# Mutating a nanobody against Leptospira SCO1/SenC

Target, SCO1/SenC from Leptospira: MDLSSAWETDQGKTVTFQKLAGEKFILSVFYTSCKTVCPLVIRDLKEMDRNRTFQNEKIVLVDIDAKDKAIDLENFRKREELNDRWILIRGTEPNIRELAAVLEINYRSNGPEIEHTVGKFEVSEDGQIRKIIERKPVLE

Starting nanobody, numbered sequentially rather than by an antibody scheme: QVQLQESGGGLVQAGGSLRLSCAASGSVTSIYLAGWYRQAPGKQREFVAISLNRFANYAGSVKGRFTISRDNAKNTVYLQMNSLEPEDTAVYYCNVQDDGKFYWGQGTQVTVSA

Backbone model:
């Protein structure tokens, strides 16, 4: 993972993955106007947190819509009732494309929405990425 | 590698019910995300319902009338449609994410007569 890229939080702070990678964290992607799947991703992550899948890791959500601004992230935080463990970041289109390539996710415009791979990732202290795998359905 | 086949569409009177099925076959690993979309003639494809794990979300126009569900053992996704209205007439498509890839079915026609 490129640890030098600069991102902006909903509070206007500049952060890098290098500063975040000093601790293990959970990573996923979203965009603020997503009214379909993103709320479900949030609920899923909150449930995993309650079920002790995560201990005290920060949860980093990367906005994949480069047109979203810090205020849009702040409004999303309030709407989804996210506390300070959740770090919402935005960046430039090149930074988003680079991260998507590293995570092996796709995204594209589909009318007013962005169709994107939904996934959850664990990023280790040294920056190694592991996809968090959902359980396979039980066959009958 | 995954193939989706919708079924259960047809003609029904307003107020009636239908259940759509979407069977996934092929190299199915784990259906992470499943959803239903619809497209009426001359309109853009629109969101109907989506399921992630045990959570679901619905378009406002169908909330309370439609229910998405799935049988993981059969790799099948369902859409129960109750209290159907003529405005629900469309081709219905299922969509799933399996192993990070999206797959679409070919659609099933639902026609609701007045």
């Amino acid at each position: 993972m490129d640890l030098s890229s600069a991102w902006e939080t909903d509070q206007g702070k500049t952060v890098t993955f290098q500063k975040l990678a000093g601790e293990k964290f959970i990573l996923s992607v979203f965009y603020t106007s997503c009214k379909t799947v993103c709320p479900l991703v949030i609920r899923d992550l909150k449930e995993m947190d309650r079920n002790r899948t995560f201990q005290n890791e920060k949860i980093v959500l990367v906005d994949i819509d480069a047109k979203d601004k810090a205020i849009d992230l702040e409004n999303f935080r309030k709407r989804e009732e996210l506390n300070d463990r959740w770090i919402l970041i935005r960046g430039t289109e090149p930074n988003i494309r680079e991260l998507a390539a590293v995570l092996e996710i796709n995204y594209r415009s589909n009318g007013p929405e962005i169709e994107h791979t939904v996934g959850k990732f664990e990023v280790s202290e040294d920056g190694q990425i592991r996809k968090i795998i959902e359980r396979k359905p039980v066959l009958e | 590698q995954v193939q989706l086949q919708e079924s259960g569409g047809g003609l029904v009177q307003a107020g009636g019910s239908l259940r759509l099925s979407c069977a996934a076959s092929g190299s199915v690993t784990s259906i992470y995300l499943a959803g239903w979309y619809r497209q009426a003639p001359g309109k853009q494809r629109e969101f109907v319902a989506i399921s992630l794990n045990r959570f679901a979300n619905y378009a406002g126009s169908v909330k309370g009338r439609f229910t998405i569900s799935r049988d993981n053992a059969k790799n099948t996704v369902y859409l129960q449609m109750n209290s159907l209205e003529p405005e629900d007439t469309a081709v219905y498509y299922c969509n799933v994410q399996d192993d990070g890839k999206f797959y679409w079915g070919q659609g099933t026609q639902v026609t609701v007569s007045a």

All structures and outcomes here are predictions from a structural model, and none has been checked by experiment.

1. Binder Phe55 to Asp, in CDR2. The change is predicted to be neutral for binding. The phenyl ring lies against Arg43, Asp44 and Glu47 on a target helix, whereas Asp55 touches target Leu40 and forms a salt bridge with Arg43. Elsewhere, binder Arg54 loses its salt bridge to target Glu47, and binder Trp104 gains packing and a hydrogen bond with target Glu115. These gains and losses may cancel. The starting design remains the running best.

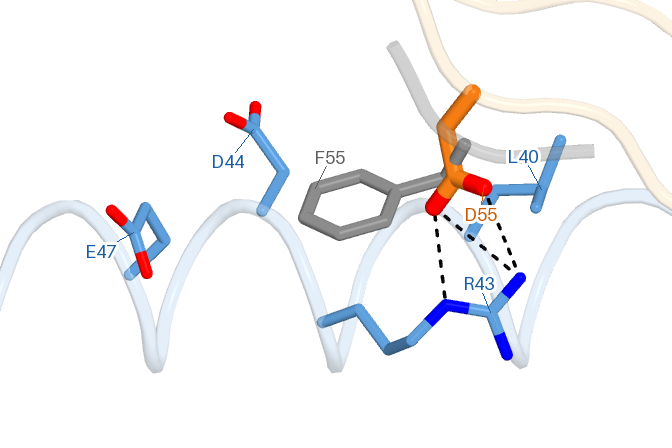
Phe55 to Asp, with the old side chain in gray, the new one in orange, and target Leu40, Arg43, Asp44 and Glu47 in blue. The close-ups each come from a single predicted structure, whose polar contacts are dashed; the text counts only contacts that most of the models share.

2. Binder Leu52 to Pro, in CDR2. Once this mutation is made, the modelled interaction with the target is severely undermined. Leu52 covers a hydrophobic patch formed by target Leu40 and Val41. The mutant cannot be placed reliably on the target, so there are no new contacts to read. Proline has less reach than leucine and restricts the backbone, so it may both uncover the patch and distort the loop. Leu52 stays.

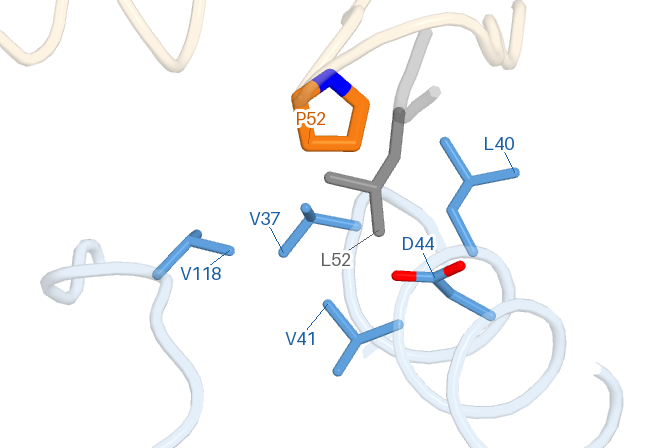
Leu52 to Pro, with target Val37, Leu40, Val41, Asp44 and Val118.

3. Binder Phe55 to Tyr. The mutation appears inconsequential for predicted binding. Tyrosine keeps the ring against target Arg43 and Asp44 and trades the contact with Glu47 for one with Leu40. The added hydroxyl seems to fit this charged stretch of helix without offering any advantage. The running best keeps Phe55.

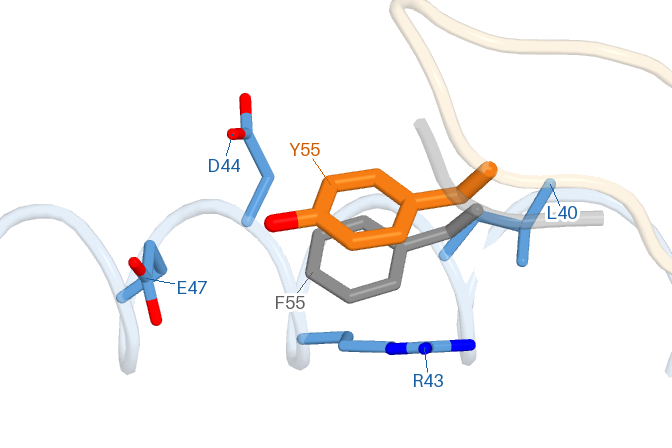
Phe55 to Tyr, beside target Leu40, Arg43, Asp44 and Glu47.

4. Binder Leu33 to Val, in CDR1. On this prediction, the mutation would make binding stronger. Both side chains sit against target Val37 and Val118, and the new contacts arise elsewhere. Binder Ile50 reaches target Thr36, binder Asn95 hydrogen bonds to target Glu115, and binder Gln97 adds a hydrogen bond to the backbone of target His116. The shorter side chain may preserve the hydrophobic contact while letting its neighbours settle closer to the target. This mutant becomes the running best.

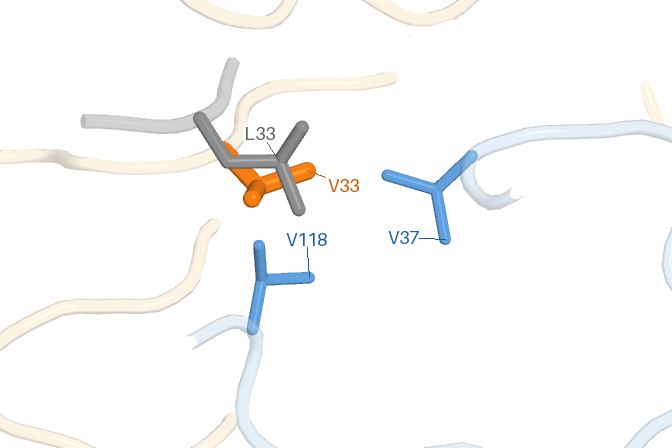
Leu33 to Val, with target Val37 and Val118.

5. Binder Gly100 to Tyr, in CDR3. The change is predicted to hurt binding. Gly100 uses its backbone to hydrogen bond with target Asn106 and Thr117. Tyrosine instead lies against target Ile105, Thr117, Gly119, Phe121 and Lys131. Binder Leu52 gains contact with target Asp44 but leaves Val118, binder Val33 leaves target Val37, and binder Asn95 loses its bond to target Glu115. Making room for the ring probably shifts the binder, at a cost the new packing does not repay. Gly100 stays.

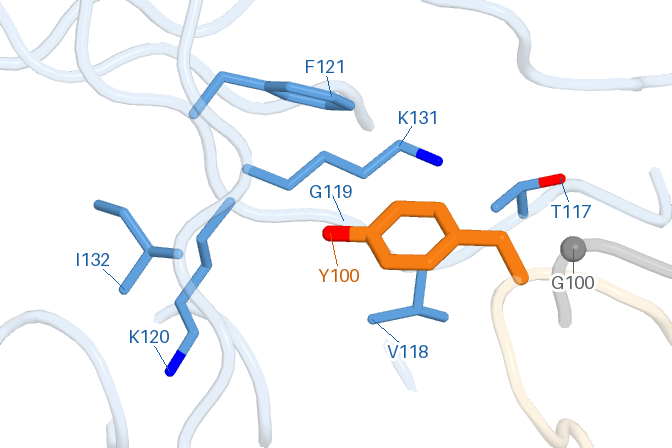
Gly100 to Tyr, with target residues including Thr117, Gly119, Phe121 and Lys131.

6. Binder Phe55 to Tyr, now alongside Val33. With this mutation made, the computed interaction remains much as in the running best. Phe55 here contacts target Leu40, Arg43, Asp44 and Glu47, and tyrosine keeps all but Glu47. That suggests that contact between the ring and Glu47 contributes little. The mutation is not carried forward.

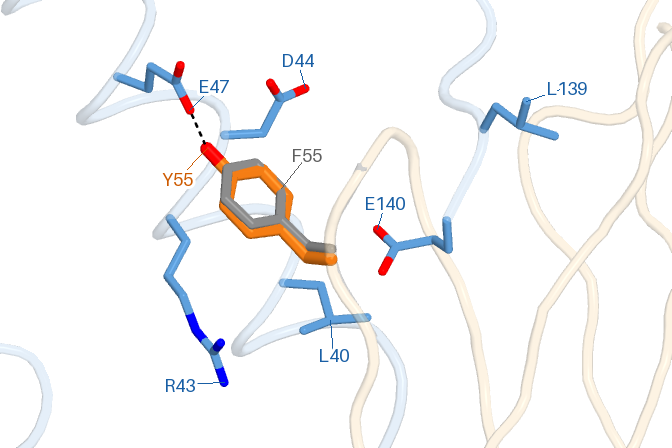
Phe55 to Tyr, with target Leu40, Arg43, Asp44, Glu47, Leu139 and Glu140.

7. Binder Ser51 to Phe, in CDR2. The mutation appears detrimental to predicted binding. Serine only grazes target Leu40 and Leu139, and phenylalanine, for all its size, merely brushes Leu40. The surrounding contacts rearrange: binder Tyr32 and Leu52 pick up target Asp44, and binder Arg70 meets target Glu140. Meanwhile, binder Val33, Ile50 and Asn95 lose their contacts with target Val37, Thr36 and Glu115, respectively. The ring seems to disturb the fit without finding a surface of its own. Ser51 stays.

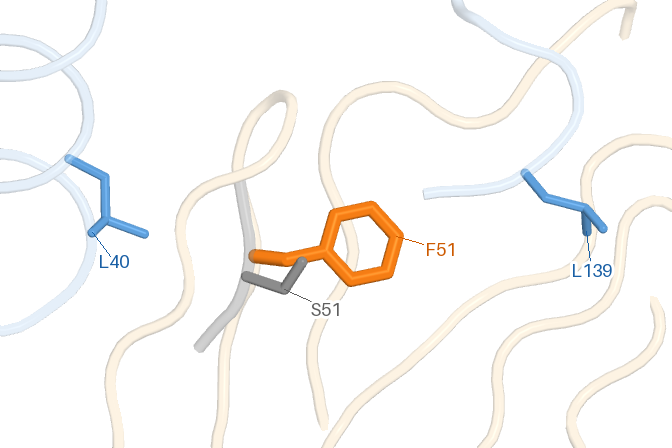
Ser51 to Phe, near target Leu40 and Leu139.

8. Binder Gln97 to Leu, in CDR3. On this prediction, binding would be much weaker. Glutamine hydrogen bonds to the backbone of target His116 and Val118 and rests against Thr117 and Val118. The leucine side chain cannot form those bonds and makes only marginal contact with Val118. Binder Val33 also loses target Val118, and the hydrogen bonds from binder Asn95 to target Glu115 and from binder Gly100 to target Thr117 disappear. The glutamine amide probably anchors CDR3 along this segment of the target. Gln97 stays.

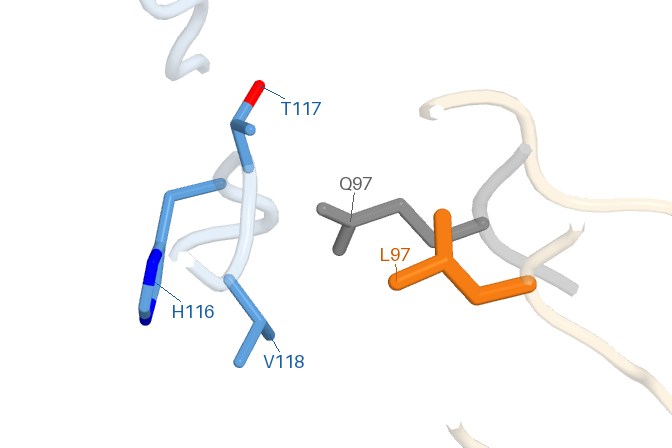
Gln97 to Leu, with target His116, Thr117 and Val118.

9. Binder Asn57 to Phe, in CDR2. The change is predicted to hurt binding badly. Asparagine hydrogen bonds to the backbone of target Lys35 and Thr36 and touches Leu40. The model finds no dependable binding arrangement for the mutant. A likely reason is that the phenyl ring removes the bonds to this target loop and needs more room than the small amide. Asn57 stays.

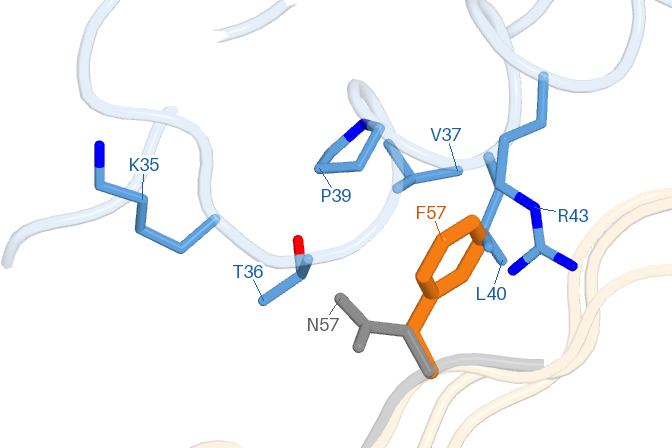
Asn57 to Phe, laid onto the earlier design's pose, with target Lys35, Thr36, Val37, Pro39, Leu40 and Arg43.

10. Binder Tyr32 to Asn, in CDR1. Once this mutation is made, the modelled interaction is strengthened. Tyrosine only skims target Val118, whereas asparagine hydrogen bonds to that residue's backbone. Binder Gln97 gives up its packing against target Val118 but keeps its hydrogen bonds. A short polar side chain seems to suit this accessible backbone better than a large, loosely engaged ring. This mutant, carrying Asn32 and Val33, becomes the running best.

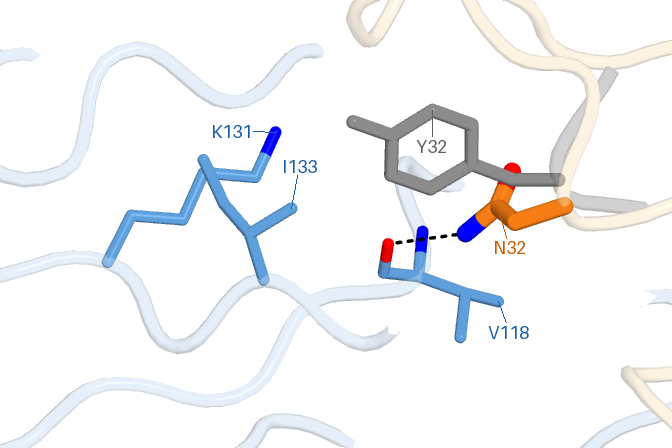
Tyr32 to Asn, with target Val118, Lys131 and Ile133.

11. Binder Ile50 to Val, in CDR2. The mutation appears to matter little for predicted binding. Valine is one carbon smaller but still packs against target Thr36 and Val37, as isoleucine does. Binder Tyr37 and Arg45 gain hydrogen bonds to target Glu113 and Asn110, respectively, while binder Asn95 loses its bond to target Glu115. Either branched aliphatic side chain seems adequate here, and the Asn95 bond looks dispensable or replaceable. The running best keeps Ile50.

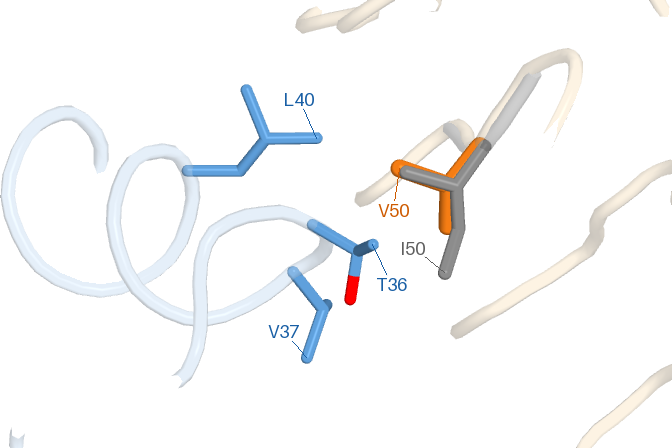
Ile50 to Val, beside target Thr36, Val37 and Leu40.

12. Binder Phe55 to Arg. On this prediction, binding would be about the same. Arginine retains the packing against target Leu40 and Arg43 and replaces the ring's contacts with Asp44 and Glu47 with salt bridges. Binder Asn53 also gains packing and a hydrogen bond with target Glu134. Pairing charges on a protein surface often yields little, since it means giving up bound water, and that may apply here. Phe55 stays.

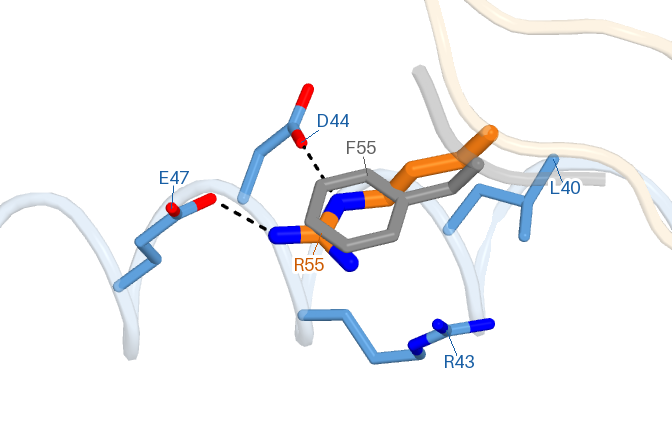
Phe55 to Arg, with target Leu40, Arg43, Asp44 and Glu47.

13. Binder Ile50 to Phe. The change is expected to hurt binding greatly. Isoleucine contacts target Thr36 and Val37, but the ring keeps only Val37. Binder Val33 loses its own contact with target Val37, and the hydrogen bonds from binder Asn32 to target Val118 and from binder Asn95 to target Glu115 are gone. Since valine is tolerated at position 50, the likely problem is an aromatic ring too bulky for the space, which pushes neighbouring residues off the target. Ile50 stays.

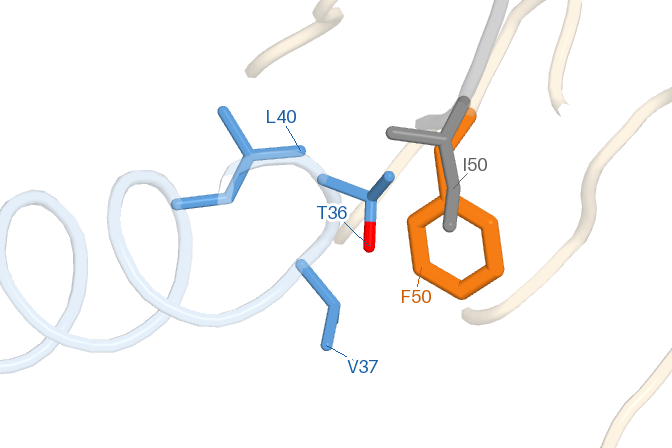
Ile50 to Phe, with target Thr36, Val37 and Leu40.

14. Binder Phe55 to Tyr, now alongside Asn32 and Val33. Once the mutation is made, the predicted interaction is preserved at about the level of the running best. Tyrosine lies against target Leu40, Arg43 and Asp44, as phenylalanine does, and a hydrogen bond replaces the packing against Glu47. Binder Arg45 also bonds to target Asn110. As with arginine, added polar contacts at position 55 bring no evident gain. The mutation is not kept.

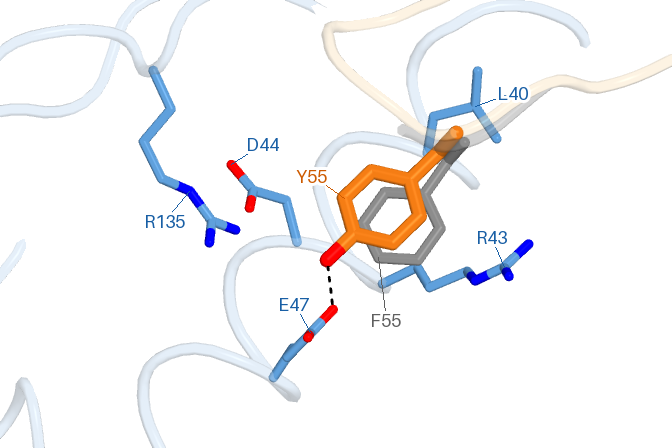
Phe55 to Tyr, with target Leu40, Arg43, Asp44, Glu47 and Arg135.

15. Binder Ser51 to His. The mutation appears neutral for computed binding. Serine has only a glancing contact with target Leu40, while histidine settles against target Leu139, and binder Asn53 gains a hydrogen bond to target Glu134. Position 51 can therefore hold a ring in the model. Histidine may fare better than phenylalanine because it is smaller and more polar, although the two mutants also differ at binder position 32. Ser51 stays.

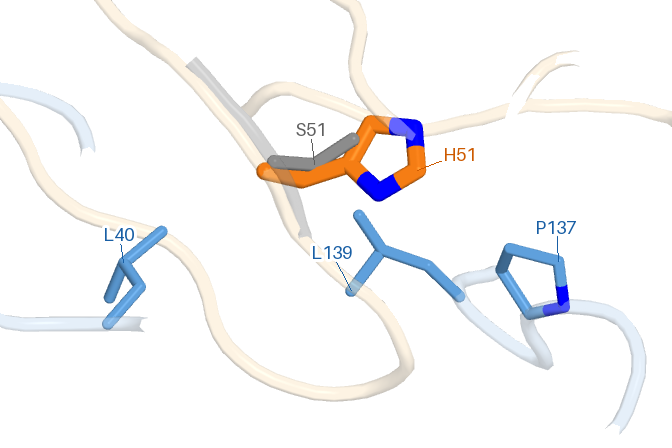
Ser51 to His, near target Leu40, Pro137 and Leu139.

The overall best design is mutant 10, which carries Leu33 to Val and Tyr32 to Asn. It is predicted to bind far better than the starting nanobody, and its interface is modelled with confidence.

Final sequence: QVQLQESGGGLVQAGGSLRLSCAASGSVTSINVAGWYRQAPGKQREFVAISLNRFANYAGSVKGRFTISRDNAKNTVYLQMNSLEPEDTAVYYCNVQDDGKFYWGQGTQVTVSA

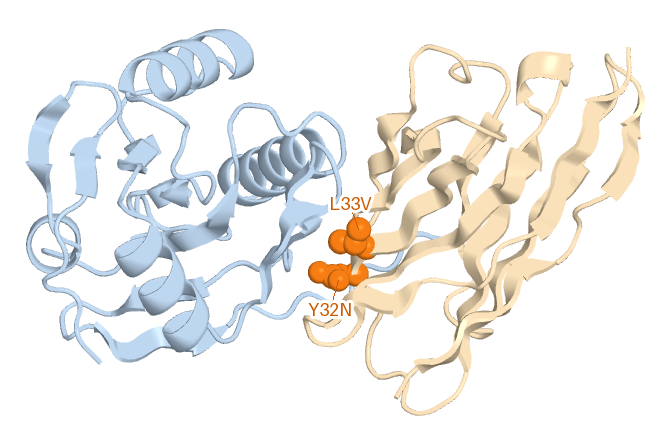
The whole final complex, with the target in pale blue, the binder in pale orange, and the changed side chains, Asn32 and Val33, as orange spheres.

Against this target, the predictions favor a binder that hydrogen bonds to accessible backbone through amide side chains. Binder Asn57 holds the target loop at Lys35 and Thr36, binder Gln97 bonds to target His116 and Val118, and binder Asn32 also bonds to Val118. Hydrophobic replacements at 57 and 97 are best avoided, judging by phenylalanine and leucine, respectively. Nearby, the predictions prefer glycine to tyrosine at binder position 100, whose backbone bonds to target Asn106 and Thr117.

Between these polar anchors, the predictions favor compact aliphatic side chains over target Val37, Leu40, Val41 and Val118. That means valine at binder position 33, isoleucine or valine at 50, and leucine at 52. Phenylalanine at 50 or 51 and proline at 52 are disfavored. Binder position 55, facing the charged part of the target helix, is permissive, with Phe, Tyr, Asp and Arg faring about alike. Extra contacts alone do not reliably improve predicted binding, and added bulk is best avoided wherever it displaces the backbone hydrogen bonds or the close packing around target Val37 and Val118.